Client: The target is the putative mRNA interferase YoeB from an Acidobacteriota bacterium.

Target sequence: MSHKNTLSFNHNTQKDPVFQPEFKDDLKYWVKTDRKTAVRVFRLIESVMRDPYQGMGKPVILKSLGSAILSRRITQEHRLVYVVVNDQIVFAQARYLY

Starting nanobody, numbered sequentially: QVQLVESGGGLVQAGGSLRLSCAASGFTGKFNFNYWYRQAPGKEREWVAAIIGSLGITRYADSVKGRFTISRDNAKNTVYLQMNSLKPEDTAVYYCNVPLRRSPDDRGNYWGQGTQVTVSA

Folding the sequences together gives this model.
């Protein structure tokens, strides 16, 4: 018998997070080298999941890249980049600028 | 130094197909975002397609959705644009683009020099 449950994190039916391997590598880098920044990235992920268009880190829609691609500021030199696709939020990158 | 070189353009009749390639050189890492743009004479450059990350999430402009397919061969550091059911309005110079910086020593936002696609009626 297969398990069909998809866990919802909010009352308003959230999109599911998807973490690209590149994003996971960036997060591992922060955990190993700068834990304060790693914690901030986790807080940004939570903010994105609550509302991909508003919240922490000055969300920016990257219109030149096909309007469903957004960023949040991690630091002056680093951005969290993600894509809103149907019922998913795809976390693509958490290091470097765009 | 990173270079992007497009190829595969040419002259084709309406309804035909072409496959464009974008080969990256001078870079040993993985590109996280790969885009195709096009520019017709007298028009502004417009975005066509994107492929994002190793999982290969794709996005398309409405004008090409269903006709064009972006793909990537990571072993060859090459991005492709398969263009089917071509129309005269697809006539343009096609550019590949890597907009995101993936290294502290790398300024990002690389563009190729373009490949001409001409679709005759």
């Amino acid at each position: 018998m297969s398990h069909k449950n998809t866990l919802s994190f909010n009352h308003n039916t959230q999109k599911d997070p998807v973490f690209q391997p590149e994003f996971k590598d960036d997060l591992k880098y922060w955990v190993k080298t700068d834990r304060k920044t790693a914690v901030r990235v986790f807080r940004l992920i939570e903010s994105v999941m609550r509302d991909p268009y508003q919240g922490m880190g000055k969300p920016v829609i990257l219109k030149s890249l096909g309007s469903a691609i957004l960023s949040r500021r991690i630091t002056q030199e680093h951005r969290l980049v993600y894509v809103v696709v149907n019922d998913q939020i795809v976390f693509a990158q958490a290091r470097y600028l765009y | 130094q990173v270079q992007l070189v497009e190829s595969g353009g040419g002259l084709v009749q309406a309804g035909g197909s072409l496959r464009l390639s974008c080969a990256a050189s001078g870079f040993t890492g993985k590109f996280n975002f790969n885009y195709w743009y096009r520019q017709a004479p007298g028009k502004e450059r417009e975005w066509v397609a994107a492929i994002i990350g190793s999982l290969g999430i794709t996005r398309y402009a409405d004008s090409v959705k269903g006709r064009f397919t972006i793909s990537r061969d990571n072993a060859k550091n090459t991005v492709y644009l398969q263009m089917n059911s071509l129309k005269p309005e697809d006539t343009a110079v096609y550019y590949c683009n890597v907009p995101l910086r993936r290294s502290p020593d790398d300024r990002g936002n690389y563009w190729g020099q373009g490949t001409q696609v001409t679709v005759s009626a």

Consultant: Nothing here has been assayed; all structures and effects on binding are model predictions.

Client: What does R101->K do to the binder's affinity?

Consultant: Nothing meaningful; predicted affinity holds steady, and we keep the starting design. In CDR3, R101 rests against the target's Y96, while lysine only grazes Q93, Y96 and L97. The binder's N32 also loses its hydrogen bond to target Q93, so neither contact seems essential here.

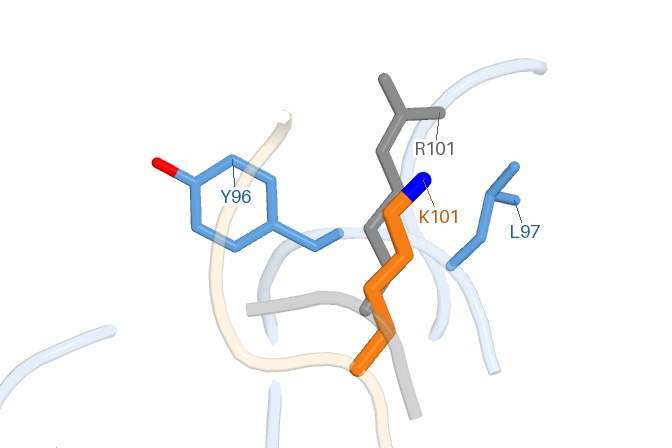
R101->K near target Y96 and L97, with the old side chain gray, the new one orange and target residues blue. Dashes in these pictures mark polar contacts in a single prediction; the text goes by what most predictions agree on, which may be fewer bonds.

Client: How does F33->L + I52->E + L100->Q look for binding?

Consultant: Poor; predicted binding deteriorates, and no reliable pose emerges. Beforehand, F33 in CDR1 and I52 in CDR2 cover a hydrophobic target patch of I69, V81, V83 and A92, while L100 in CDR3 meets target Y98. Putting a charge against that patch is plausibly costly, though the three changes can't be separated.

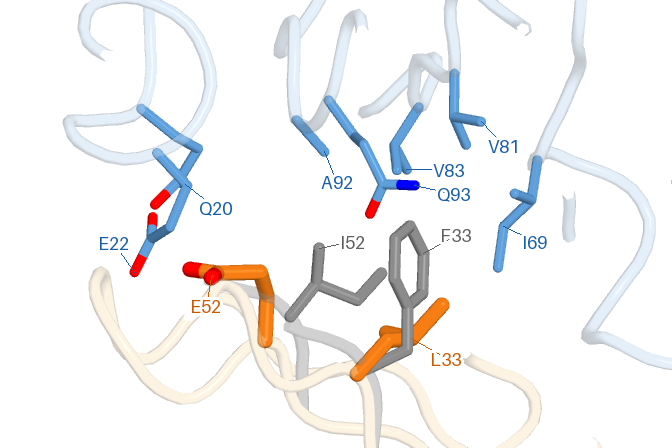
F33->L and I52->E laid onto the earlier pose, near target I69, V81, V83 and A92.

Client: Does Y35->F + S54->P + I57->R impair binding?

Consultant: Yes, severely in the prediction, leaving no dependable pose. Y35 in CDR1 had touched target L65. In CDR2, S54 hydrogen-bonded to target Q20 and E22, and I57 lay against V85 and V90. Proline lacks serine's hydroxyl and backbone NH, and arginine brings charge to two valines; either could hurt.

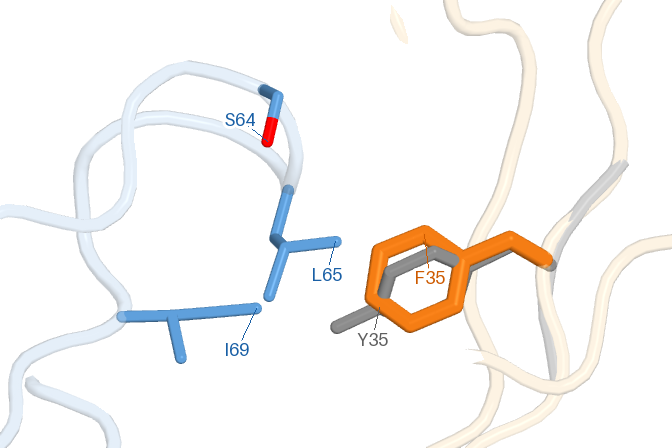
Y35->F laid onto the earlier pose, near target S64, L65 and I69.

Client: Is the F33->Y variant worth pursuing?

Consultant: Not on this design: it is predicted to bind worse. F33 sits against target I69, V81 and A92, and the added hydroxyl may be hard to accommodate in this setting. Without a trustworthy pose, that remains a guess.

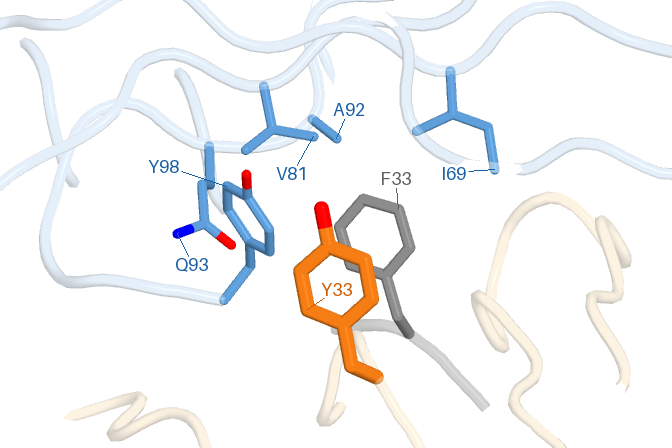
F33->Y with target I69, V81, A92, Q93 and Y98.

Client: Can I order P99->K without worrying about losing binding?

Consultant: Yes, binding is predicted to improve, making this the best design so far. In CDR3, P99 touched target L65; lysine instead lies against Y98, the target's last residue, and hydrogen-bonds to its backbone. Elsewhere, the binder's R101 gains a salt bridge to target D26, S103 meets Y96, and I52 trades contact with I69 for a backbone hydrogen bond to Q20. The benefit may come from this wider resettling as well as the lysine.

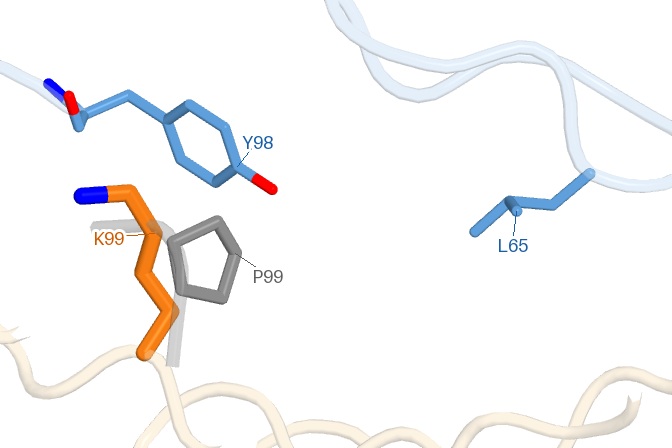
P99->K with target L65 and Y98.

Client: Suppose someone swapped in A50->T + R101->Q. Would that be an upgrade?

Consultant: No, a predicted downgrade. Position 50 in CDR2 only brushes target L65 either way. Glutamine at 101 touches target L97 and hydrogen-bonds to its backbone, but gives up the D26 salt bridge, and the binder's Y35 loses a hydrogen bond to target Y98. Those losses probably outweigh relief from arginine's proximity to the target's positive R95.

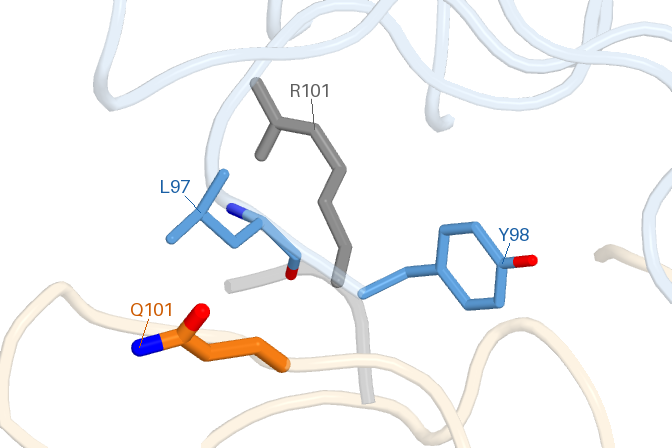
R101->Q near target L97 and Y98, with the old binder laid onto the new pose.

Client: What does F33->P + R102->Q + R107->S do to affinity?

Consultant: Very little in the prediction, so the P99->K variant remains our base. The binder docks differently, however. Position 33 leaves target V81, A92 and Y98 for Y96. In CDR3, Q102 hydrogen-bonds to target D25 and S107 skims Y96, replacing arginines that made only slight contact. This says little about tolerating proline in the earlier pose.

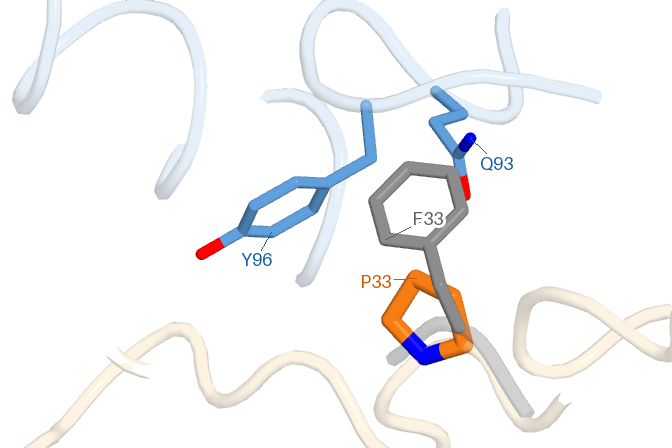
F33->P near target Q93 and Y96, with the old binder laid onto the new pose.

Client: How does F33->Y + R102->S + S103->G look?

Consultant: Promising: predicted binding improves, and this becomes the best design so far. Y33 keeps phenylalanine's contacts with target V81, A92 and Y98 and adds a hydrogen bond to Q93, which the binder's R101 now touches too. In CDR3, positions 102 and 103 lose most of their contact with target Y96. Tyrosine alone fared worse earlier, so its value may depend on K99 or the accompanying changes.

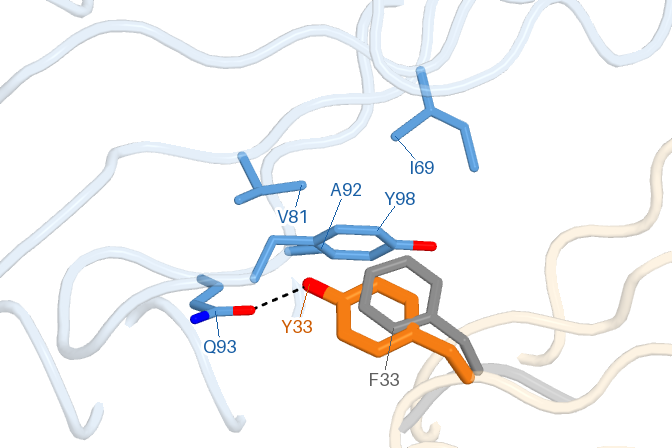
F33->Y with target I69, V81, A92, Q93 and Y98.

Client: Does F31->S + L100->I + D106->G impair binding?

Consultant: No, it improves modelled binding, and all three carry forward. In CDR1, S31 settles against target E22, which phenylalanine hardly reached; a small polar residue may suit that acidic neighbor better. CDR3 positions 100 and 106 make no lasting contact before or after, but could contribute through loop shape.

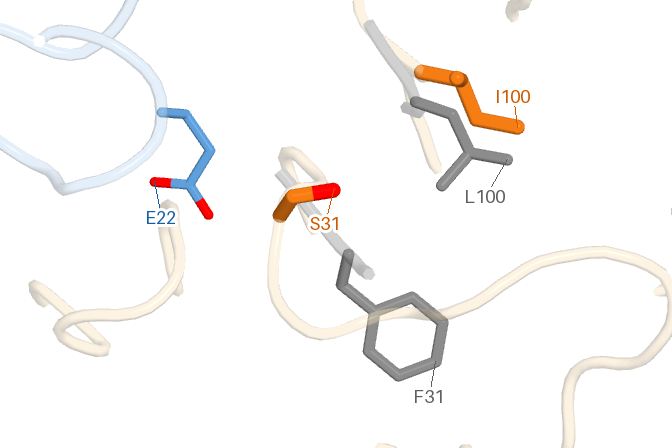
F31->S and L100->I with target E22.

Client: Is S31->N + G103->L + R107->P worth pursuing?

Consultant: No, it is expected to bind worse. N31 loses the contact with target E22, and L103 loses glycine's faint touch on Y96. P107 just reaches target L97 and the framework's W47 gains contact with G66, apparently without compensating. Leucine and proline might also restrict CDR3's shape.

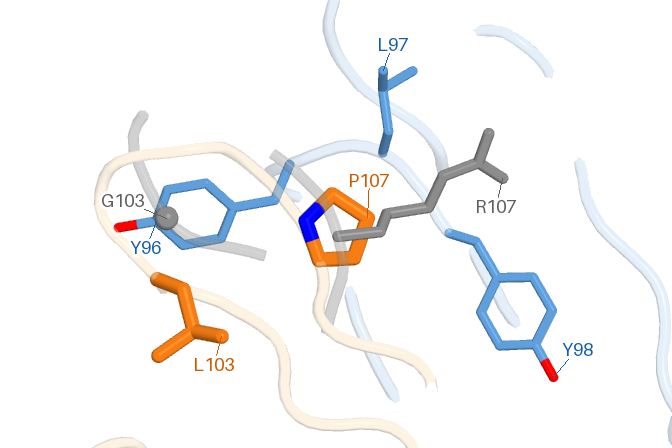
R107->P and G103->L with target Y96, L97 and Y98.

Client: Can I order G29->L + N32->S without losing binding?

Consultant: Yes, the prediction is stronger binding, so this is now the best design so far. Neither CDR1 position holds a steady contact with the target before or after, so contacts don't explain the gain.

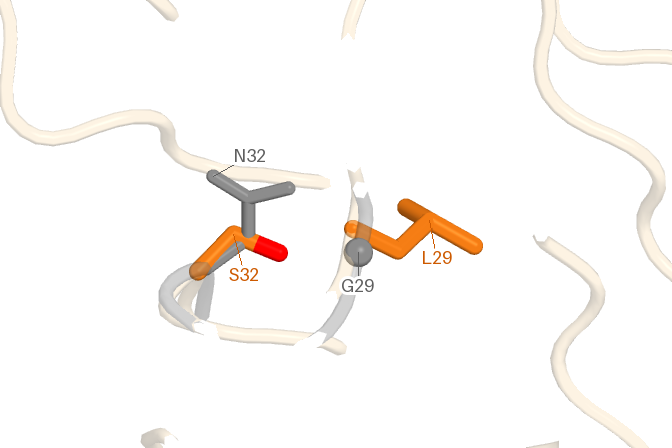
G29->L and N32->S, with no target residue close enough to draw.

Client: Would swapping in I52->S + G103->M be an upgrade?

Consultant: No, a large predicted downgrade, with a different pose. I52 had packed against target I69 and V83 and made a backbone hydrogen bond to Q20; serine merely brushes Q93 and Y98. M103 loses glycine's light contact with target Y96 and L97. Serine is probably too small and polar for the hydrophobic patch, though methionine may share the blame.

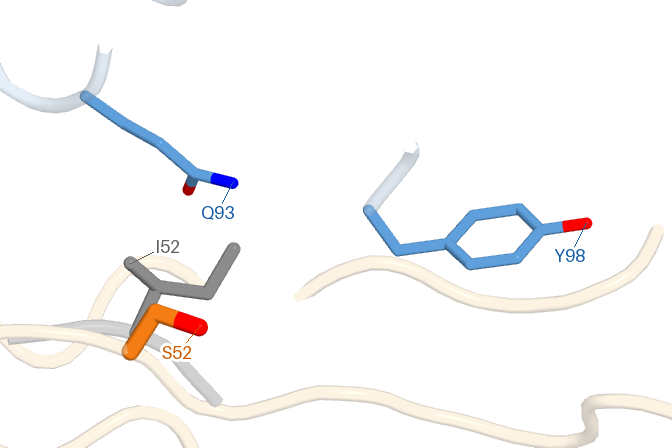
I52->S near target Q93 and Y98, with the old binder laid onto the new pose.

Client: What does Y33->L + Y35->D + L55->F do to affinity?

Consultant: It lowers predicted affinity sharply, and no reliable pose remains. The two tyrosines had supplied hydrogen bonds to target Q93 and Y98, with Y35 also covering K63, L65 and I69. Neither replacement offers an aromatic ring or the same reach. In CDR2, L55 fitted against target Q20 and P21, where phenylalanine might be too bulky.

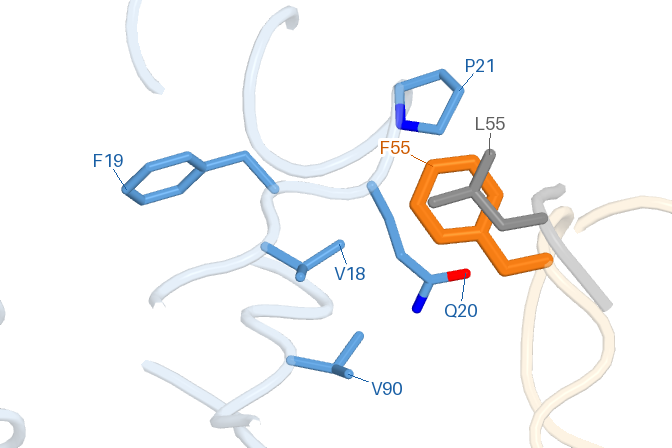
L55->F with target V18, F19, Q20, P21 and V90.

Client: How does Y35->G + R101->L look?

Consultant: Very poor; modelled binding falls steeply, without a convincing pose. Glycine removes Y35's packing and its hydrogen bond to target Y98, while leucine cannot form R101's salt bridge with target D26. Either loss could be responsible.

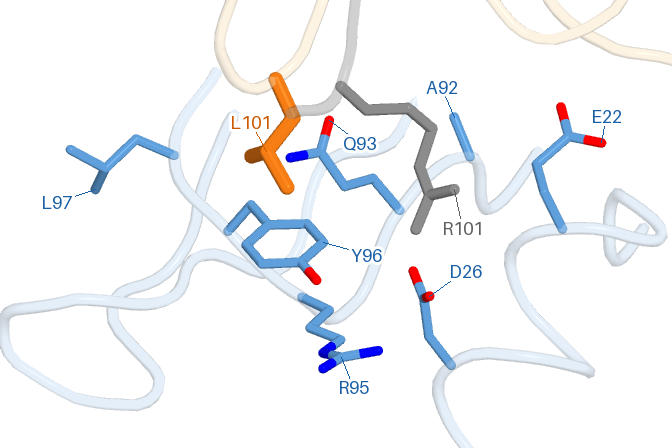
R101->L laid onto the earlier pose, near target E22, D26, R95 and Y96.

Client: Does Y33->A + R101->K + G103->D impair binding?

Consultant: Yes, heavily in the prediction, and the pose shifts. K101 still pairs with target D26 and adds a salt bridge to E22 and contacts with R95 and Y96. But A33 touches just target Y96, giving up V81, A92, Q93 and Y98, and D103 makes no steady contact. Extra charge pairing apparently cannot offset what is lost, most plausibly the tyrosine.

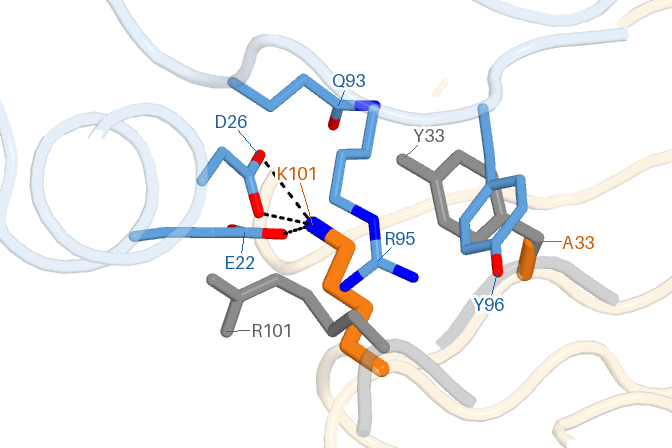
R101->K and Y33->A near target E22, D26, Q93, R95 and Y96, with the old binder laid onto the new pose.

Client: Is I57->M + P104->I worth pursuing?

Consultant: No, it is predicted to bind far worse, with no dependable pose. I57 had rested on target V90, and P104 in CDR3 on E77 and Y96. Both replacements are hydrophobic, so shape or the loss of proline's rigidity may be the problem.

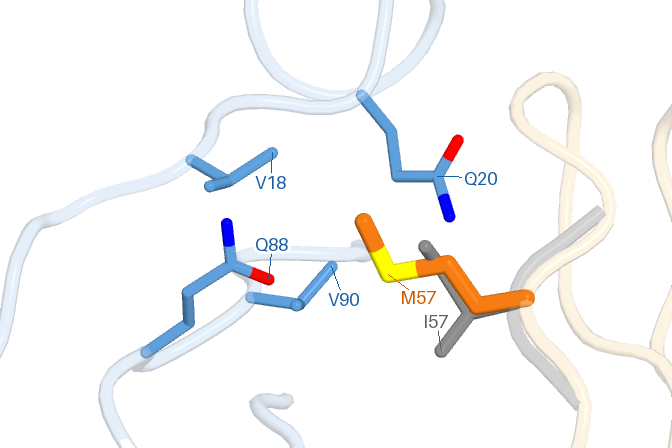
I57->M laid onto the earlier pose, near target V18, Q20, Q88 and V90.

Client: Which design is best overall?

Consultant: The one carrying G29->L + F31->S + N32->S + F33->Y + P99->K + L100->I + R102->S + S103->G + D106->G. It is predicted to bind far better than the start, with a confidently modelled interface.

Final sequence: QVQLVESGGGLVQAGGSLRLSCAASGFTLKSSYNYWYRQAPGKEREWVAAIIGSLGITRYADSVKGRFTISRDNAKNTVYLQMNSLKPEDTAVYYCNVKIRSGPDGRGNYWGQGTQVTVSA

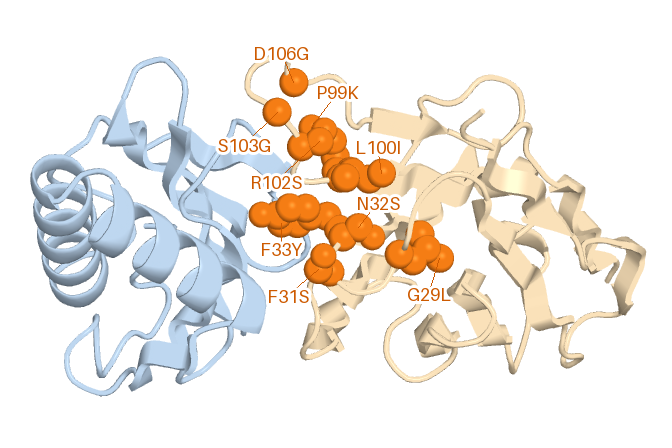
The final complex, with the target pale blue, the binder pale orange and side chains that differ from the start as orange spheres.

Client: What does this target want from a binder?

Consultant: The predictions favor hydrophobic cover of its strands, edged with polar contacts. The binder's Y33 and Y35 cover target V81, A92, L65 and I69 while hydrogen-bonding to Q93 and Y98, though Y33 appears only in an improved variant once K99 is present. Aliphatic I52 and I57 meet target I69, V83 and V90. S54 and L55 hold the target's Q20 to E22 stretch, largely through backbone hydrogen bonds, with small S31 beside E22.

In CDR3, they favor lysine at 99 against target Y98, a positive side chain at 101 for D26, and proline at 104 against E77 and Y96. K99 is the only gain isolated by a single change, so the other preferences are less certain.

On the same evidence, avoid shrinking the two tyrosines, putting polar or charged residues at 52, neutralizing 101, enlarging G103, or disturbing S54, I57 and P104.